Antibody Fv replacements against the ANKHD1 KH domain

The target is the KH domain of human Ankyrin repeat and KH domain-containing protein 1.

Target sequence: RRSKKLSVPASVVSRIMGRGGCNITAIQDVTGAHIDVDKQKDKNGERMITIRGGTESTRYAVQLI

Starting Fv, with heavy and light chains each numbered sequentially: VH: EVQLVESGGGLIQPGGSLRLSCSASEFTFSKSNFTWVRQAPGKGLEWVSIILGSDIISYADSVKGRFSISRDDSRNTLYLQMNSLRAEDTAVYYCARVILTSTGGKQSARFDIWGQGTMVTVSS VL: QSALTQPPSASGSPGQSVTISCTGTRSDPVRYTGASWYQQHPGKAPKLIISEDSKRPSGVPARFSGSKSGNRASLTVSGLQTEDEADYYCSSRRLFSLRIVFGTGTKVTVL

The two are predicted to dock like this:
């Protein structure tokens, strides 16, 4: 029941996702958090990442990112 | 048939280095997560290291700074680089596929596929 | 090296039941995790027999069952057979961590 938003460069999104989404899938599996990545860049060339879950799940997901 | 096969073990002097390999077959290596577990002669199982995805990694305190886990998805192979080896690192080293879940708020791990192990002996 | 606490040994006659405990520690409690259990015959790799406290993978005989109460996970082998003579390990994951811990191991002897 917590939502955390991060704005990151597109190159960082690629690392967070991993090939075929392997990293983001692993992060979601290990933490129980849900992670959405906006497809569109903002004006600064960054993309929004939204992390949802319990307080500790969200904190741990941010820590792994 | 689903398989993990370790290799690269042997006899080495203290302070030496070895690289263990773990070859996978019959499953999608790039979508799987892996761990190393060791067992000293006559002793219990000890977790060594884990790799999730491409680079989400953790180590047991006893090996941190000396061991390095890595993977090469193009070769379906997991590695454990072991440096600054000590007598207490003597063990059979297993690689295993790990599945981590957080279902219903419970955090779980299971190792559903194991190799048969490779023996590392660190002795003068 | 933190380890979950298991009795060092347990024994029973063929057809009887044996229950092995796995008790969490302060640093590695098992109350909020799903424990897994492994069987290891001499000279062989461990084999998963129970996951998520009580789930039995395909191919594991129904006489193996698992449960959890508070900070203690349990493995029960009912209808004990000679091939069940092996070492048994529990394992748990530390909450909100990638760290894994194994139990101290239990040697089961069939009398």

Every structure and every effect on binding described here comes from computation, not from an experiment.

1. If light L98F is applied to the binder, binding is predicted to go down. Light Leu98, in CDR-L3, rests against target Val30 while its backbone hydrogen-bonds to target Tyr60. With phenylalanine there, the complex cannot be modelled reliably, so there are no new contacts to compare. The rigid ring may be too bulky for a space that suits an aliphatic side chain. The starting design stays.

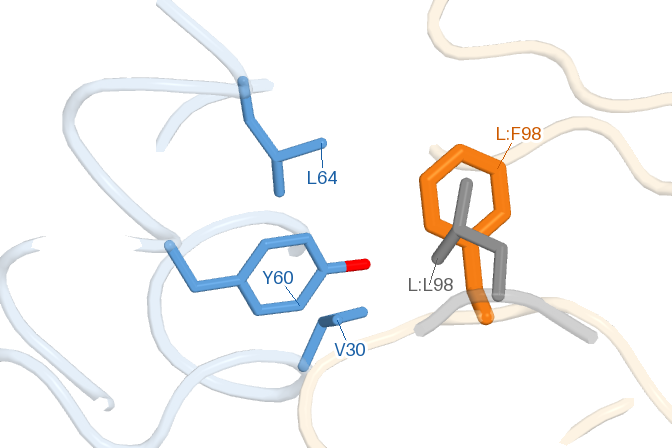
Light L98F beside target Val30, Tyr60 and Leu64, with the old side chain in gray, the new one in orange and target residues in blue. Only one of the repeated predictions is pictured each time, with dashes for its possible hydrogen bonds; a bond that most other predictions lack is treated as absent in the text.

2. Tried heavy S54N+D55N+S102T; binding drops sharply, per model. Heavy Ser54 and Asp55 in CDR-H2 hydrogen-bond to target Asn23, and heavy Ser102 in CDR-H3 bonds to the backbone of target Asp29 and Val30. The candidate has no dependable docking geometry. Each replacement looks conservative, but hydrogen bonds are sensitive to distance and direction, and disturbing both loops may be too much. No single replacement can be blamed, and none is kept.

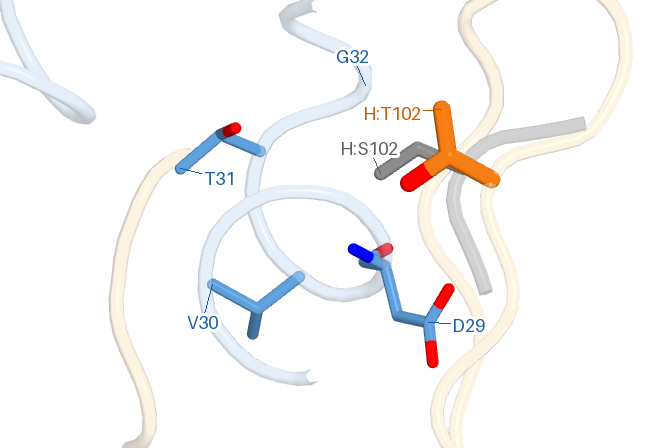
Heavy S102T, laid onto the earlier design's pose, with target Asp29, Val30, Thr31 and Gly32.

3. Engineered into the best design so far, heavy T28D+S58D tightens predicted binding. Neither heavy position 28 in CDR-H1 nor 58 in CDR-H2 touches the target consistently, before or after, so direct contacts don't explain the gain. The added negative charge might complement the target's many basic residues at a distance, or it might alter how the loops sit. Both replacements are carried forward.

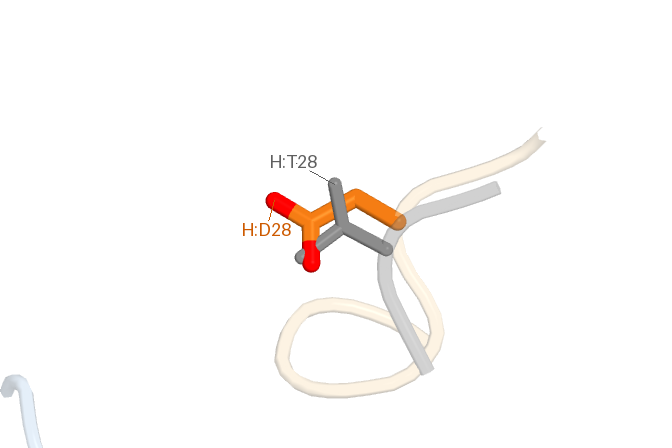
Heavy T28D, with no target residue near enough to be drawn.

4. Change: light L98I. Expected effect on the binder's hold on the target: neither tighter nor looser. Isoleucine keeps leucine's packing against target Val30 and the backbone hydrogen bond to target Tyr60. Set beside the phenylalanine result, this suggests that the site cares more about size and aliphatic character than about where the side chain branches. Light Leu98 stays.

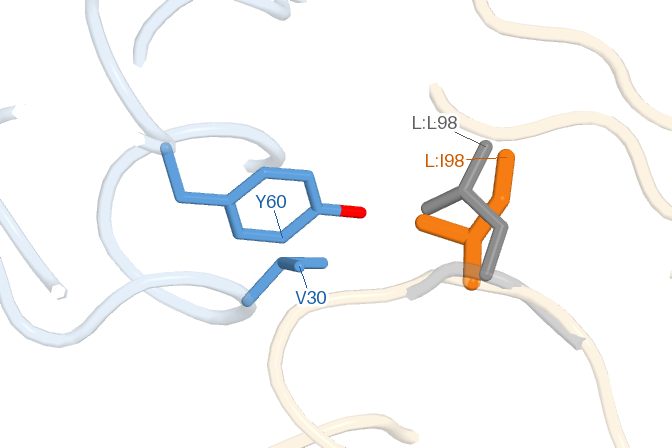
Light L98I with target Val30 and Tyr60.

5. A replacement is made in the binder: heavy D55E. The computed outcome for binding is a decline. Heavy Asp55 hydrogen-bonds to target Asn23, whereas glutamate gives up that bond and lies against target Arg15. The main-chain bond between heavy Ser102 and target Asp29 also disappears. Since the charge is unchanged, the likely problem is reach, with the extra methylene carrying the carboxylate past its partner. Aspartate is retained.

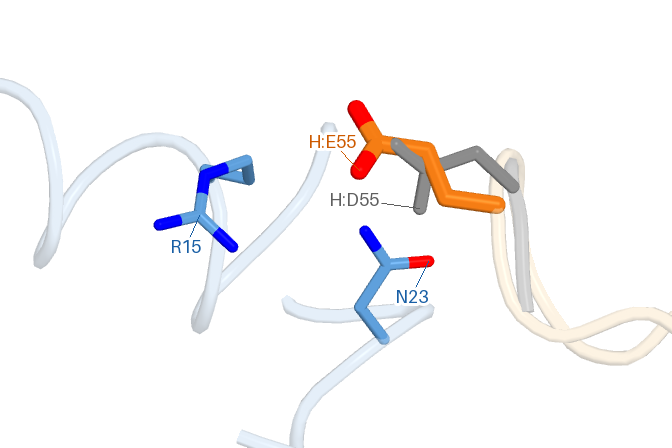
Heavy D55E with target Arg15 and Asn23.

6. If heavy L52I+S102Y is applied, binding is expected to go down steeply. Heavy Leu52 in CDR-H2 covers target Ala26 and Val30. In the best design so far, heavy Ser102 makes a main-chain bond with target Asp29, touches target Thr31 and bonds to that residue's backbone. The candidate cannot be placed on the target with confidence. Tyrosine may crowd the end of this target helix, although the isoleucine could also contribute. Both are dropped.

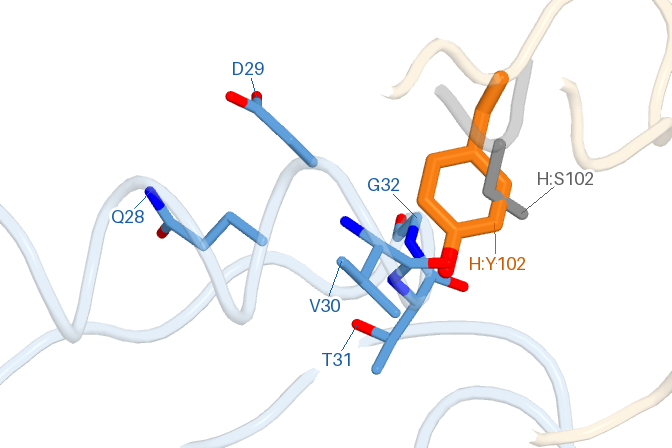
Heavy S102Y, superimposed on the earlier design's pose, with target Gln28 through Gly32.

7. Tried heavy G53E+D55E+I56P; binding falls a long way, per model. All three sit in CDR-H2, where heavy Gly53 grazes target Cys22, Asn23 and Ala26, heavy Asp55 bonds to target Asn23, and heavy Ile56 lies across target Asn23 and Ile27. No trustworthy complex emerges. D55E is already unfavorable alone, and on top of it glutamate may not fit where glycine sits, while proline restricts the loop's backbone. The candidate is set aside.

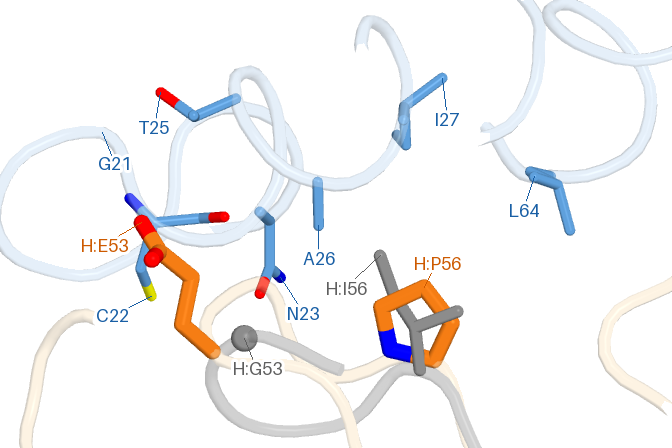
Heavy G53E+I56P, laid onto the earlier design's pose, with target residues including Cys22, Asn23, Ala26 and Ile27.

8. Built into the best design so far, heavy I56Q+S102P + light R93L greatly loosens modelled binding. Beforehand, heavy Ile56 contacts target Asn23 and Ile27, heavy Ser102 bonds to the target backbone, and light Arg93 in CDR-L3 leans on target Val30 and hydrogen-bonds to its backbone. The new arrangement is too uncertain to read. Glutamine is more polar than isoleucine, proline lacks an amide hydrogen, and leucine's side chain cannot hydrogen-bond, so any of them could matter. None is adopted.

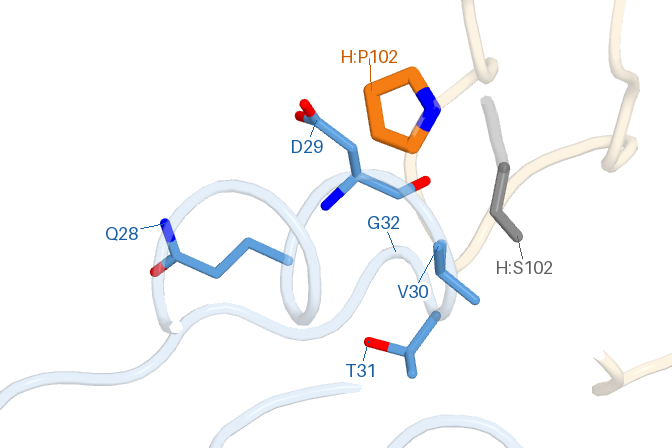
Heavy S102P, placed on the earlier design's pose, with target Gln28 through Gly32.

9. Change: light F96N. Predicted effect on the binder's hold: about the same. Light Phe96 in CDR-L3 lies against target Glu56 and Tyr60. Asparagine keeps only the contact with target Tyr60, and light Leu98 also loses its packing on target Val30. That these losses cost so little suggests the ring is dispensable in this design, but with no gain, phenylalanine stays.

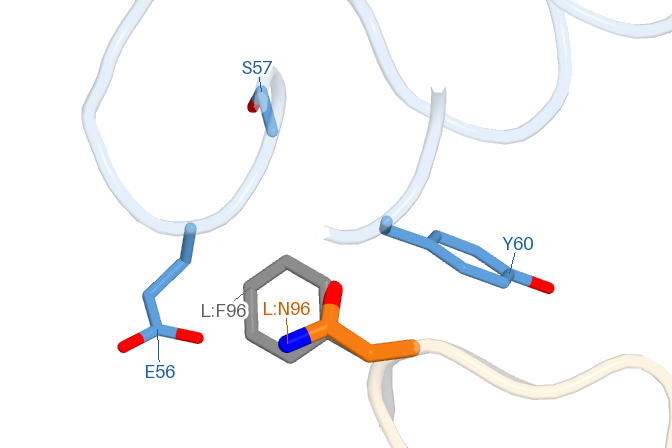
Light F96N with target Glu56, Ser57 and Tyr60.

10. The binder receives heavy L100H, and the predicted outcome for binding is an improvement. Heavy Leu100 in CDR-H3 touches only target Val30, while histidine reaches target Asp29 as well. Nearby, heavy Ser102 trades its main-chain bond with target Asp29 for side-chain bonds to the backbone of target Asp29 and Val30. A flat, polar ring plausibly suits a spot where an acidic residue adjoins a hydrophobic one. This candidate becomes the best design so far.

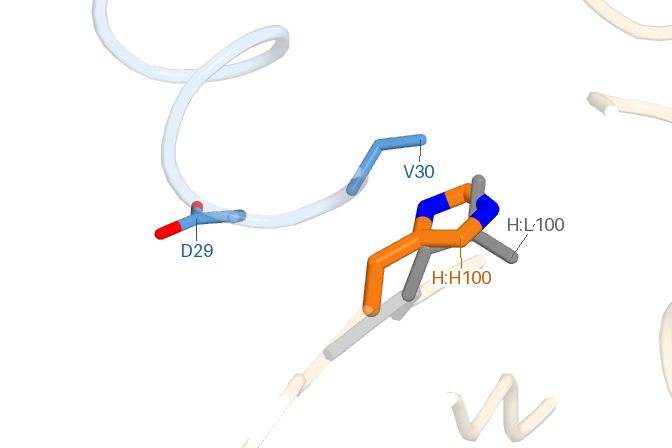
Heavy L100H with target Asp29 and Val30.

11. If heavy S54T+S102A + light R94P is applied, binding is predicted to go up. Heavy Thr54 preserves serine's backbone and side-chain hydrogen bonding to target Asn23 and adds a methyl group. Heavy Ala102 loses the hydroxyl's bonds and only brushes target Asp29 through Gly32. Light position 94 makes no lasting target contact either way, but proline may stiffen CDR-L3, where light Leu98 now reaches target Leu64. The credit cannot be divided, and all three are carried forward.

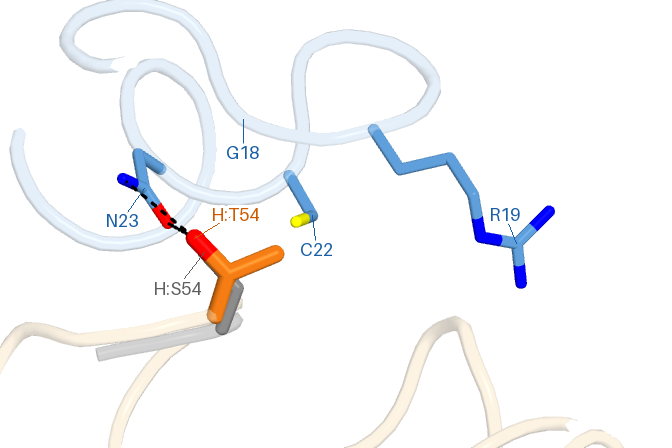
Heavy S54T with target Gly18, Arg19, Cys22 and Asn23.

12. Tried heavy H100F+A102S + light P29N; binding drops, per model. Heavy Phe100 covers target Asp29 and Val30 as histidine does, and the restored heavy Ser102 bonds to the backbone of target Asp29, Val30 and Gly32. Light position 29 in CDR-L1 has no persistent contact with either residue in place. The added hydrogen bonds therefore bring no net benefit. Losing histidine's polarity or proline's rigidity may be responsible, but the contacts don't settle it. The candidate is dropped.

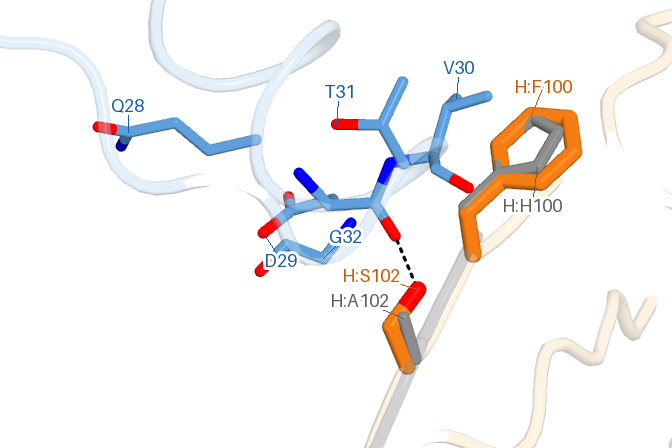
Heavy H100F+A102S with target Gln28 through Gly32.

13. Introduced into the best design so far, heavy T101D loosens predicted binding. Threonine and aspartate alike only skim target Asp29 from CDR-H3. Heavy Ala102 gains a main-chain bond with that residue, while light Arg93 loses its packing against target Val30. Repulsion between neighboring carboxylates is a reasonable explanation, so the effect of added negative charge seems to depend on where it goes. Heavy Thr101 stays.

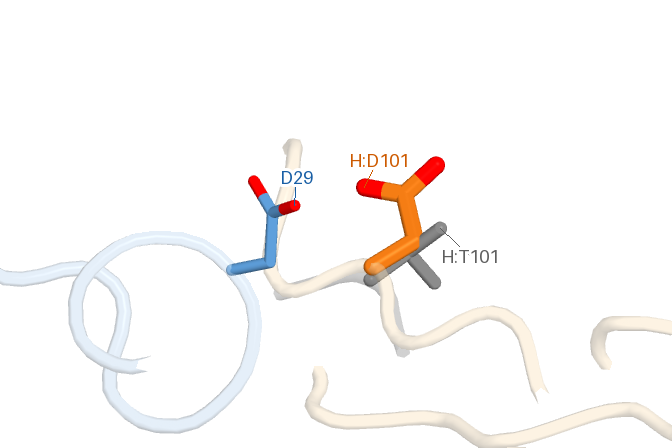
Heavy T101D with target Asp29.

14. Change: heavy N33M+I56S + light F96V. Modelled effect on the binder's hold: much looser. Heavy Asn33 in CDR-H1 just reaches target Ala26, heavy Ile56 covers target Asn23 and Ile27, and light Phe96 spans target Glu56, Ser57 and Tyr60. The candidate yields no reliable binding mode. Serine and valine remove packing surface at separate patches, and methionine may crowd the space near target Ala26, but their shares are unknown. Nothing is carried forward.

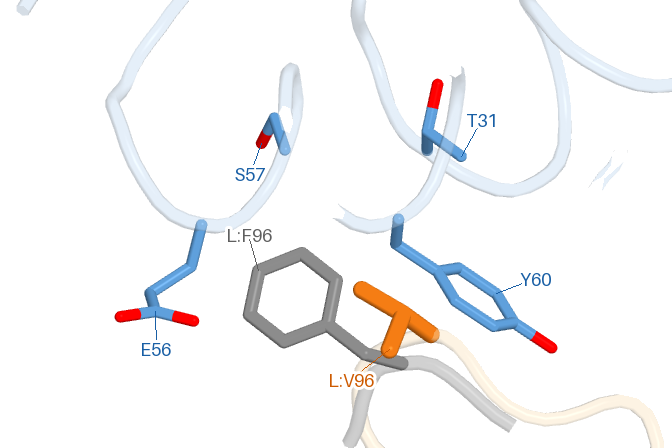
Light F96V, laid onto the earlier design's pose, with target Thr31, Glu56, Ser57 and Tyr60.

15. The binder is given heavy H100Y+A102F + light F96L, and the computed outcome for binding is a large decline. Heavy Tyr100 still contacts target Asp29 and Val30, heavy Phe102 presses on target Thr31 and Gly32 where alanine only brushes them, and light Leu96 keeps target Glu56 and Tyr60 but loses Ser57. These modest shifts don't account for so large a loss, though the larger rings might strain CDR-H3. The best design so far stands.

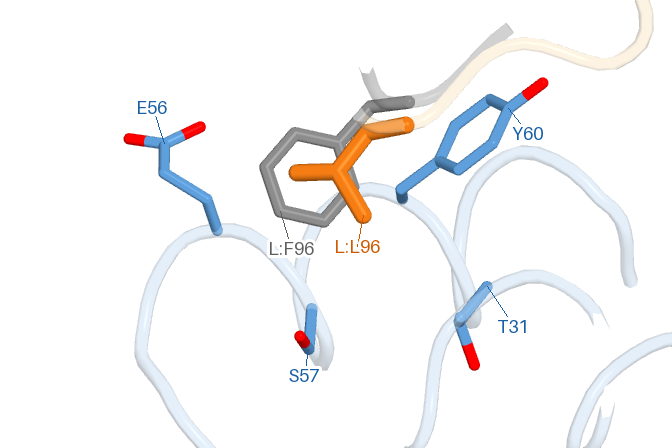
Light F96L with target Thr31, Glu56, Ser57 and Tyr60.

16. If light F96V is applied alone, binding is expected to go down. Valine retains contact with target Tyr60 but loses phenylalanine's contacts with target Glu56 and Ser57. Lost area cannot be the whole story, because asparagine also touches only target Tyr60 and is tolerated in candidate 9. Valine's beta branch may suit the loop poorly, or the ring may matter more now that light Pro94 is nearby. Phenylalanine is kept.

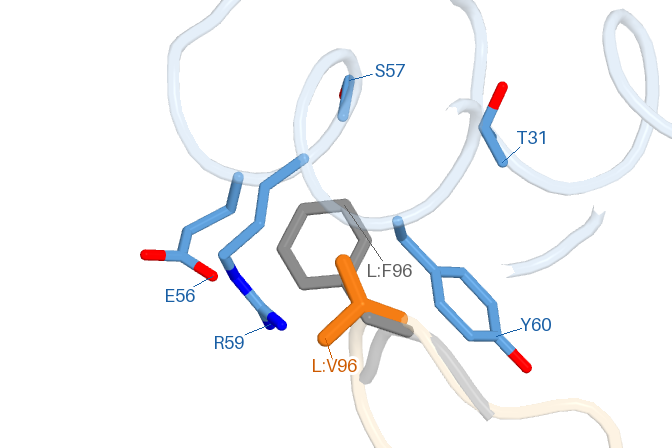
Light F96V with target Thr31, Glu56, Ser57, Arg59 and Tyr60.

The best design overall is candidate 11, which carries heavy T28D+S54T+S58D+L100H+S102A + light R94P. It is predicted to bind far better than the starting design, and its interface is modelled with confidence.

Final sequence: VH: EVQLVESGGGLIQPGGSLRLSCSASEFDFSKSNFTWVRQAPGKGLEWVSIILGTDIIDYADSVKGRFSISRDDSRNTLYLQMNSLRAEDTAVYYCARVIHTATGGKQSARFDIWGQGTMVTVSS VL: QSALTQPPSASGSPGQSVTISCTGTRSDPVRYTGASWYQQHPGKAPKLIISEDSKRPSGVPARFSGSKSGNRASLTVSGLQTEDEADYYCSSRPLFSLRIVFGTGTKVTVL

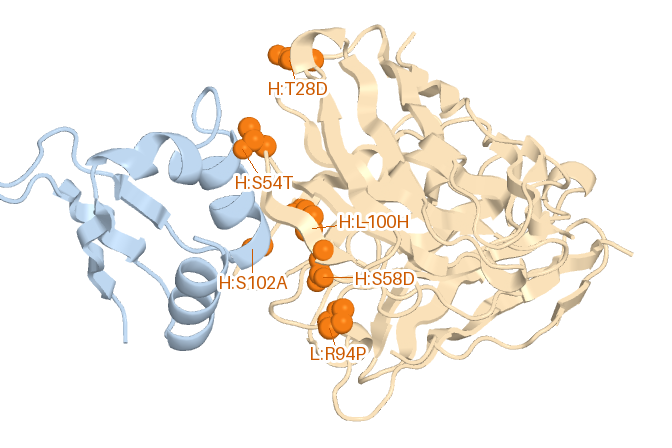
The whole final complex, with the target in pale blue, the binder in pale orange and the side chains that differ from the start as orange spheres.

The predictions favor a binder that grips the target helix running through Asn23, Ala26, Ile27, Asp29 and Val30. In CDR-H2, that means a small hydroxyl side chain at heavy 54 and aspartate at heavy 55 to hydrogen-bond with target Asn23, flanked by aliphatic heavy Leu52 and Ile56 on target Ala26 and Ile27. Acidic residues also meet the target's arginines: in the final model, heavy Asp55 forms a salt bridge with target Arg15, and heavy framework Asp73 does so with target Arg19. Aspartates at heavy 28 and 58 are favored as a pair, without steady contact.

Around target Asp29 and Val30, the predictions favor histidine at heavy 100, threonine over aspartate at heavy 101, and a small residue at heavy 102, although that last position is only ever changed alongside others. Light Arg93 supplies a hydrogen bond to the backbone of target Val30, and a medium aliphatic residue at light 98 links target Val30 to Tyr60 and Leu64. Light 96 does well with phenylalanine against target Tyr60, with asparagine tolerated in an earlier design.

The single replacements to avoid, by these predictions, are phenylalanine at light 98, valine at light 96, glutamate at heavy 55 and aspartate at heavy 101. Combinations that remove heavy Ile56, or put anything larger than serine at heavy 102, also fare badly.